Editing a minibinder against a Balneolaceae phosphoribosyltransferase domain

The binder covers a surface formed by a helical stretch, a short strand and neighboring loops of a phosphoribosyltransferase domain-containing protein from Balneolaceae. This surface mixes hydrophobic side chains, a few charges and exposed backbone groups. All structures here are computed, and every binding outcome is a prediction drawn from them rather than a measurement.

Target sequence: MMILLDSKHMHRTIKRMSYQILEEAGDSSVCLVGINSRGFALAGILKESLDEVMPNPADIYQFREKSDETILFRNPPSESQILVIVDDVIFSGETMFNCFQKIPELFLYQKICVTVLADRGHRKFPILAGIVGLHVPTKLNEHVELLLDGNKPGQLVLIKR

Starting binder, 63 residues: MKKEYLEKALKAVKKLSESGAIKFDANTDSIIKLLQGYFKRIAAKDNEKLDVTPEEVLEVINE

A model of the two together, with the target as the first chain:
Amino acid sequence: MMILLDSKHMHRTIKRMSYQILEEAGDSSVCLVGINSRGFALAGILKESLDEVMPNPADIYQFREKSDETILFRNPPSESQILVIVDDVIFSGETMFNCFQKIPELFLYQKICVTVLADRGHRKFPILAGIVGLHVPTKLNEHVELLLDGNKPGQLVLIKR
Amino acid sequence: MKKEYLEKALKAVKKLSESGAIKFDANTDSIIKLLQGYFKRIAAKDNEKLDVTPEEVLEVINE
């Protein structure tokens, strides 16, 4: 097991990513969708950072890949918001593609941003991550995992299998 | 109504492309599947259980 980002570097990386989201938003407010438990934990920390500097709190929701549940948006989608879909790690892009398929309302937002902590590179699906914490090109026997500390991001690690 | 739903589905895919979230021309099968999924979900909001063929999707893409 190799540590790619320790807790201190993780904090700085997530802070930088939050300012990239702020730049994409311009005058718009932000709606965050975190994928599964790890994406939601990351989205939570991004929300904390955004809420410190933006006039309106960011909305936050969770997409659970293995659930049939539809996301119930508290605020209707609008052109006054950007939609930011957050995951911890992207590789093939399948999980993000499945998320896109479940949110037909995304065309109502001003802009859609894909935000990931780690991008492992080569895709099977045509997903582009516009905001990336760390580019981690991996071999097939290598896995990148965000370890949680409770409900918060802890460390990003590389594991050989 | 089928045409209207397909146009809304195309708006969603175009929004993703314009946002820089997808490569519209990179994988035709994935784009067709995305449009079919959006079509079905948009129709379901009007309580319509409709499907669209890949050929119908390709017609809209190529216009």

The binder's first helix lies against target L106, F107 and I112. The following loop forms backbone hydrogen bonds with target P126 and L128, and the second helix runs along target F97 to E105. Each mutant is built on the baseline, the best design so far, and compared with it. Edits always refer to binder residues.

The first mutant is L16R/S30E/K45A, and its predicted effect on binding is strongly unfavorable. In the baseline, L16 of the first helix sits against target F100, L106 and I112. In the second helix, S30 meets target F97 and P126, and K45 forms a salt bridge with target E105. The mutant cannot be placed reliably on the target, so its contacts are unknown. Putting two charges against hydrophobic surface is a plausible cause, though the edits cannot be separated.

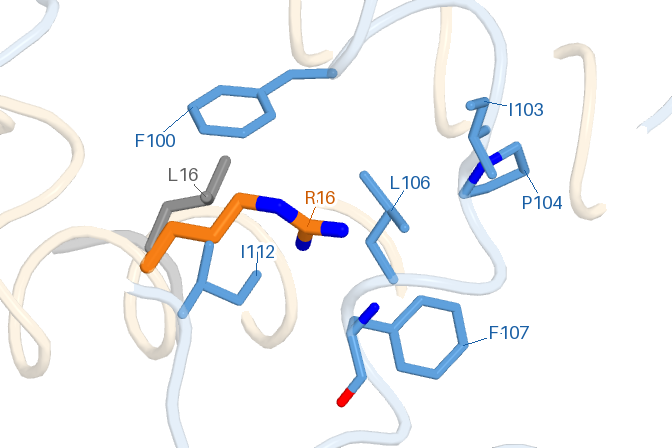
L16R beside target F100, L106 and I112, with the old side chain in gray, the new one in orange and target residues in blue. Dashes in these pictures mark polar contacts in a single prediction; only those that persist from model to model count as bonds in the text.

Predicted affinity after K15R/A21L is sharply reduced. Binder K15, in the first helix, lies along target L106, F107 and I112 and hydrogen bonds to the backbone of Y109 and Q110. In the binder's loop, A21 pairs backbone to backbone with target L128. Again no dependable bound structure emerges. Bulkier side chains may disturb these backbone bonds, even though arginine preserves the charge.

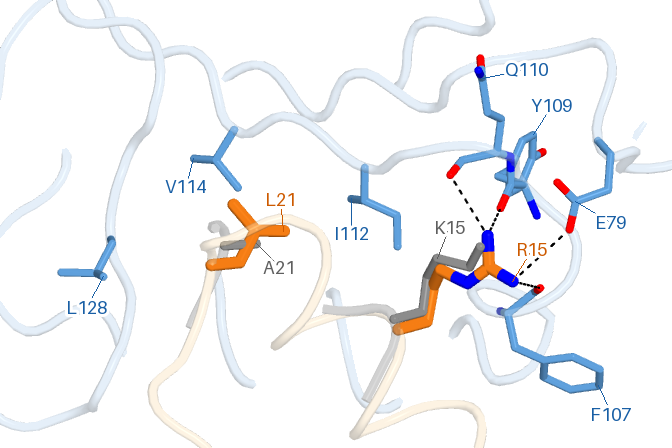
K15R and A21L with target residues including F107, Y109, Q110, I112 and L128.

Versus the baseline, S19E/N27F/I31L is predicted to bind worse. At the end of the first helix, E19 keeps serine's hydrogen bond to the target I112 backbone but leans on K111 instead of I112. Loop residue 27, previously free, now covers target R123 through P126, and L31 meets P126 more fully. Meanwhile, binder K11, K15 and L16 lose contact with target F107, I112 and L106, respectively. The new contacts may come at the expense of the first helix's fit.

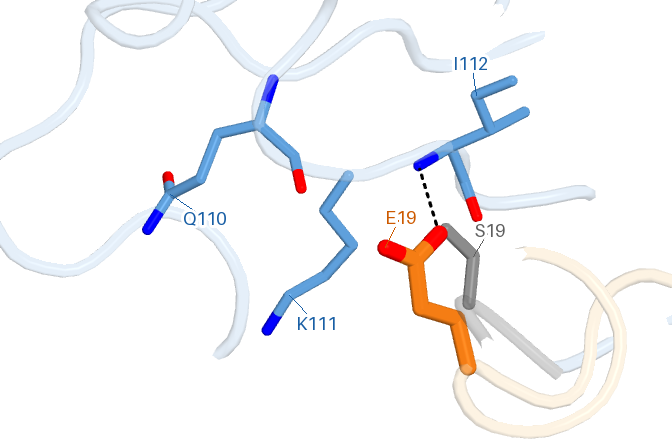
S19E next to target Q110, K111 and I112.

For L16F/S30M, the computed verdict is worsened binding. F16 still touches target L106 and I112 but exchanges F100 for F107, while M30 adds target F125 to serine's partners. Binder K11 and K15 again lose their contacts with target F107 and I112. The ring may fit less well than leucine, but either edit could be responsible.

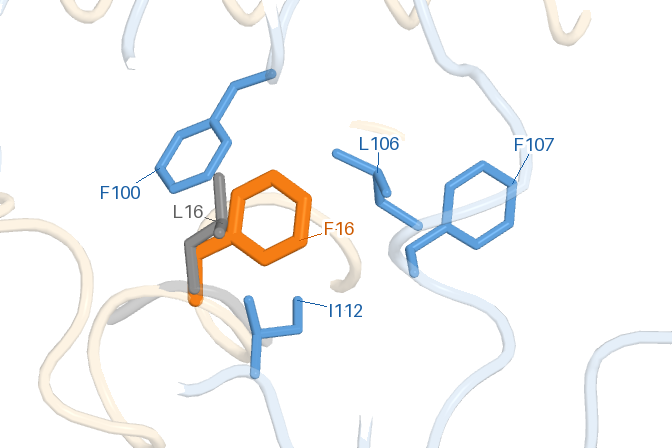
L16F among target F100, L106, F107 and I112.

L16Q/G20M/A21P has a strongly unfavorable predicted effect, and the modelled complex is too uncertain to read. Glutamine brings a polar group to leucine's hydrophobic site. Methionine replaces a flexible loop glycine that only grazes target L128. Proline restricts the loop and lacks a backbone NH, which could upset the pairing of position 21 with L128. Any of these might explain the loss.

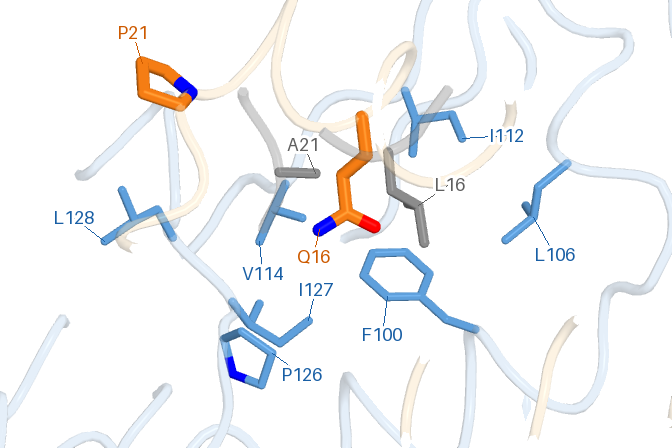
L16Q and A21P with target residues including F100, L106, I112 and L128.

After G20I/R41Y, expected affinity falls steeply. I20 makes scarcely more contact with target L128 than glycine does. In the second helix, R41 lies against target K102 and P104 and hydrogen bonds to the K102 backbone, whereas Y41 leaves K102 and meets P104, E105 and F107. Other contacts shift in both directions and do not explain so large a drop. One possibility is that branched isoleucine resists a loop shape that glycine adopts easily.

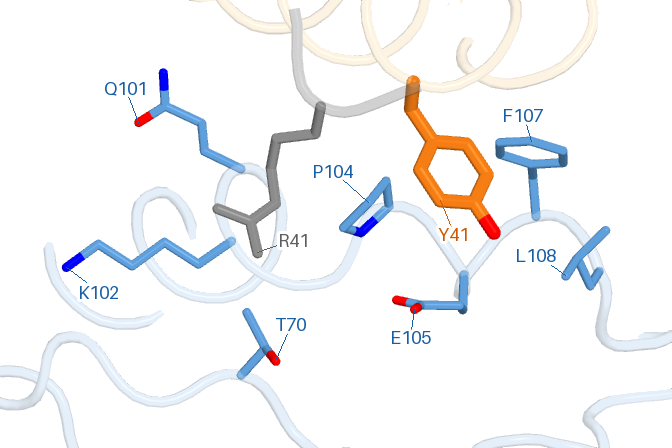
R41Y near target K102, P104, E105 and F107.

Compared with the baseline, K23D/Y38I is predicted to bind better, and it becomes the new baseline. In the loop, D23 retains lysine's backbone hydrogen bond with target P126 and its contact with L128. In the second helix, Y38 touches target F100, Q101, P104 and L106 and hydrogen bonds to the F100 backbone, while I38 touches only Q101. Binder K8 now reaches target F107. The smaller side chain may let the helices settle more comfortably, or the charge reversal may help. Evidently a design can lose contacts and still improve in prediction.

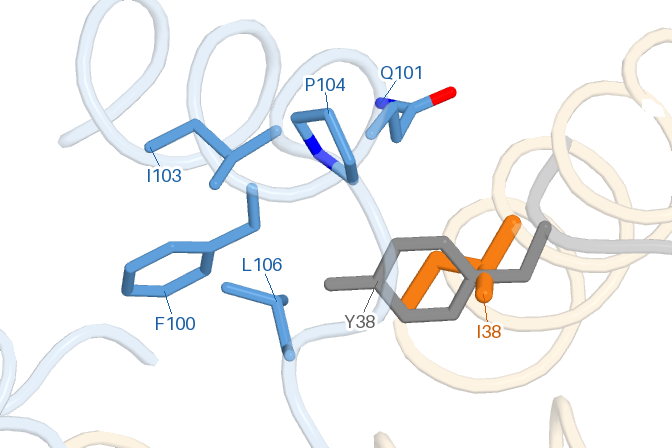
Y38I facing target F100, Q101, P104 and L106.

With G20S/I22V, modelled binding worsens. Both edits lie in the binder's loop, where S20 still only brushes target L128 and V22 keeps isoleucine's contact with target F100. The contacts therefore offer no explanation. Valine may fill the space less completely, or the loop may prefer glycine, since this is the third replacement at position 20 to appear in a poorer design.

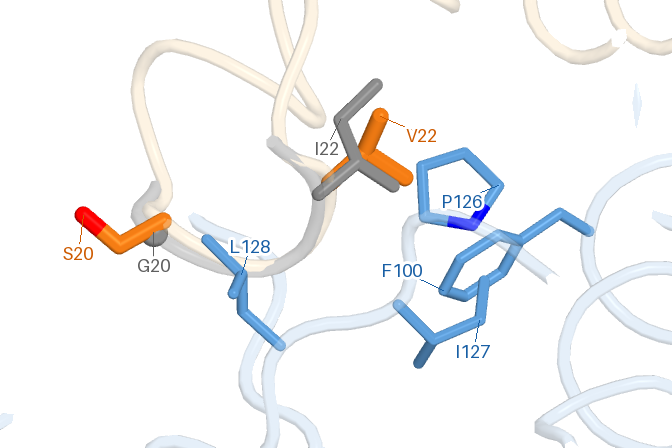
I22V and G20S near target F100, P126, I127 and L128.

A12S/S30L has a favorable predicted effect, and both edits are carried forward. In the first helix, S12 keeps alanine's contact with target F107 and adds a hydrogen bond to its backbone. S30 touches only target P126 in this baseline, whereas L30 spans F97, F125 and P126. Both changes make chemical sense, with a hydroxyl meeting exposed backbone and a hydrophobic side chain covering three rings. Methionine reaches the same rings in the poorer L16F/S30M mutant, so those contacts alone guarantee nothing.

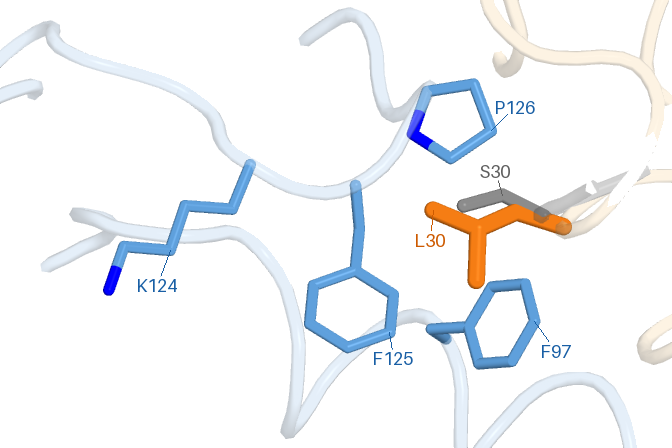
S30L against target F97, K124, F125 and P126.

Predicted affinity after K8E/R41Q/D51S is improved, making this the baseline. R41 holds a positive charge close to target K102, while neutral Q41 leaves that lysine and stays against P104. Relief of repulsion is a reasonable inference, although E8 introduces its own like-charge pairing with target E105 while keeping the contact with F107. Loop position 51 has no lasting contact with the target before or after.

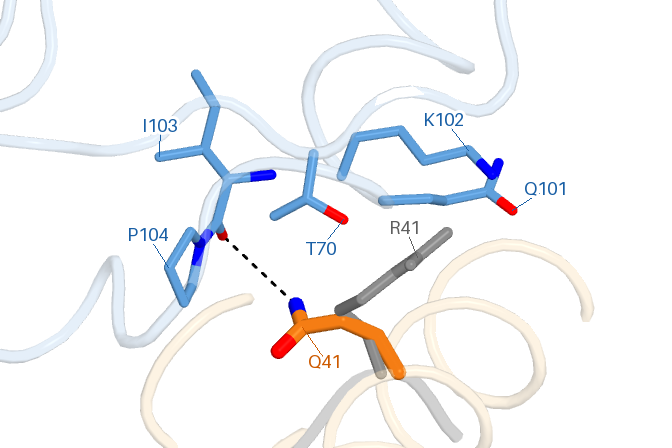
R41Q beside target Q101, K102 and P104.

Against this baseline, E7Q/L35G/T53S is expected to bind about equally well and is not kept. These positions, in the first helix, second helix and a later loop, do not consistently touch the target in either design. The salt bridge from binder K45 to target E105 disappears, which suggests that it contributes little.

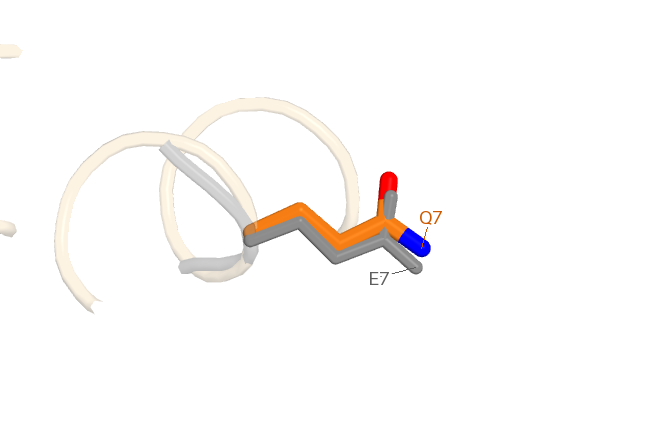
E7Q, with no target residue near enough to be drawn.

The computed verdict on M1S/L10R is roughly steady binding, so the baseline stands. Neither the chain's first residue nor position 10 in the first helix engages the target, before or after. The K45 salt bridge and a hydrogen bond from binder S12 to the target L106 backbone drop out, while binder I31 gains contact with target P126.

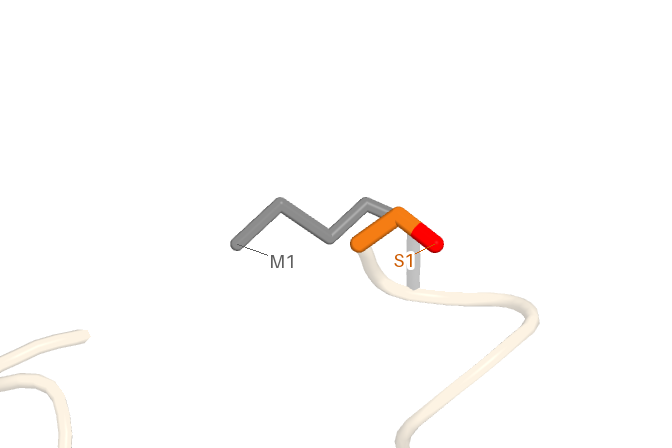
M1S, which has no target residue close enough to show.

S19N/D23E/A26S is about neutral for predicted binding and is set aside. N19 preserves the hydrogen bond to the target I112 backbone and rests against K111. Glutamate does the same in an earlier, poorer mutant, so that shift need not be costly in itself. E23 keeps aspartate's contacts with target P126 and L128, and loop position 26 still just skims P126. The retained backbone bonds may explain the tolerance.

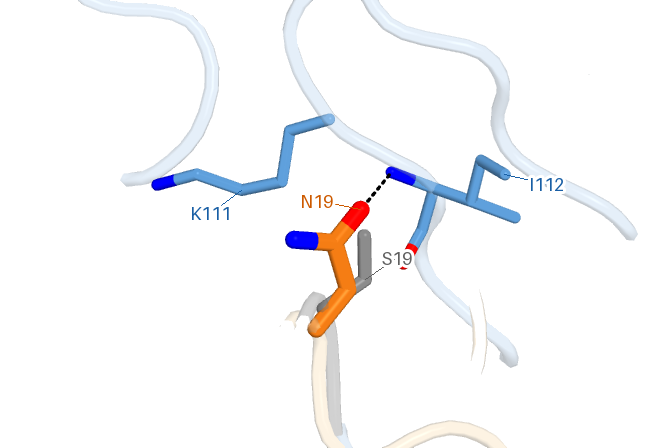
S19N alongside target K111 and I112.

After E18D/T28K, expected affinity is essentially unchanged, as is the baseline. One edit shortens an acidic side chain in the first helix, and the other adds a positive charge to the second. Both lie away from the target, and no contacts change.

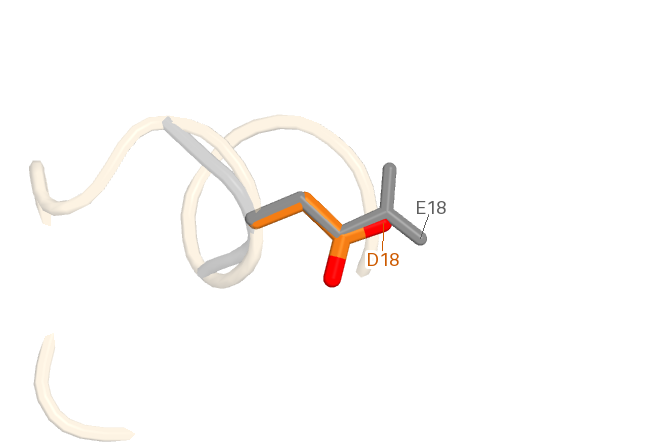
E18D, too far from the target for any of its residues to be drawn.

Versus the baseline, L16M/Q41R is predicted to bind worse. M16 keeps target F100 and L106 but loses I112. R41 returns to target K102 and gains a hydrogen bond to the Q101 backbone, while binder I22 and I38 lose contact with target F100 and Q101, respectively. The result fits a preference for leucine at 16, glutamine at 41, or both.

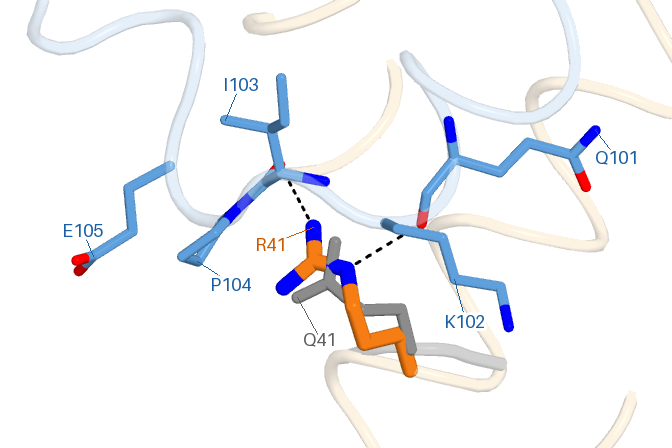
Q41R near target Q101, K102, P104 and E105.

For L30I/K33E, modelled binding holds about steady, and the edits are not adopted. I30 covers target F97, F125 and P126 just as leucine does, suggesting that either shape suits this patch. Position 33, also in the second helix, only grazes target F97 and Q101 with either charge.

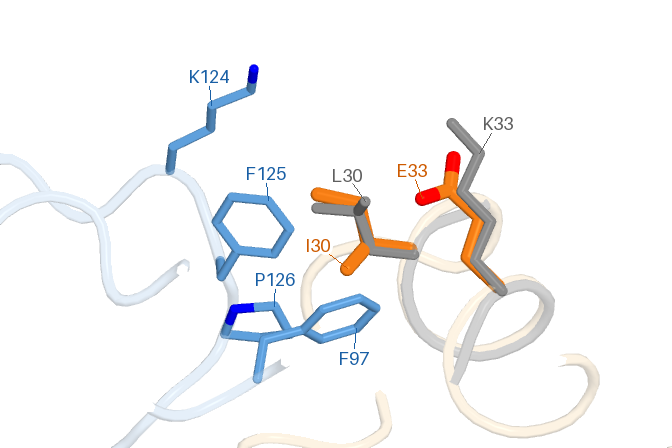
L30I and K33E by target F97, K124, F125 and P126.

The best design overall carries K8E/A12S/K23D/S30L/Y38I/R41Q/D51S. It is predicted to bind far better than the start, with a confidently modelled interface.

Final binder: MKKEYLEEALKSVKKLSESGAIDFDANTDLIIKLLQGIFKQIAAKDNEKLSVTPEEVLEVINE

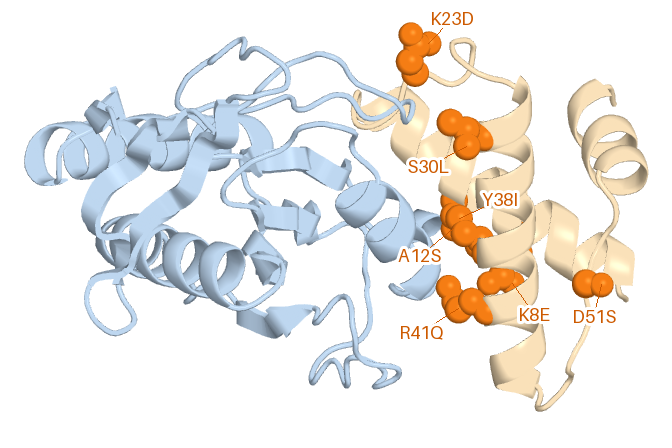
The whole final complex, with the target in pale blue, the binder in pale orange and side chains that differ from the start as orange spheres.

Because edits always arrive in groups, the preferences at single positions remain inferences. The predictions favor hydrophobic side chains of moderate size on the target's hydrophobic patches: binder L16 against F100, L106 and I112, binder I22 against F100, and leucine or isoleucine at 30 across F97, F125 and P126. They also favor polar groups that reach the target's backbone, with S12 bonding to L106 and F107, K15 to Y109, and serine or asparagine at 19 to I112. In the binder's loop, the favored designs keep G20 and A21, use an acidic residue at 23, and preserve backbone pairing with target P126 and L128. Along the second helix they have a compact I38 against target Q101 and a neutral Q41 against P104.

The predictions argue against replacing binder L16, enlarging positions 20 and 21, putting charge on the hydrophobic patches, and using arginine or tyrosine at 41. Positions away from the interface mostly tolerate change, and extra contacts alone are a poor guide to predicted binding.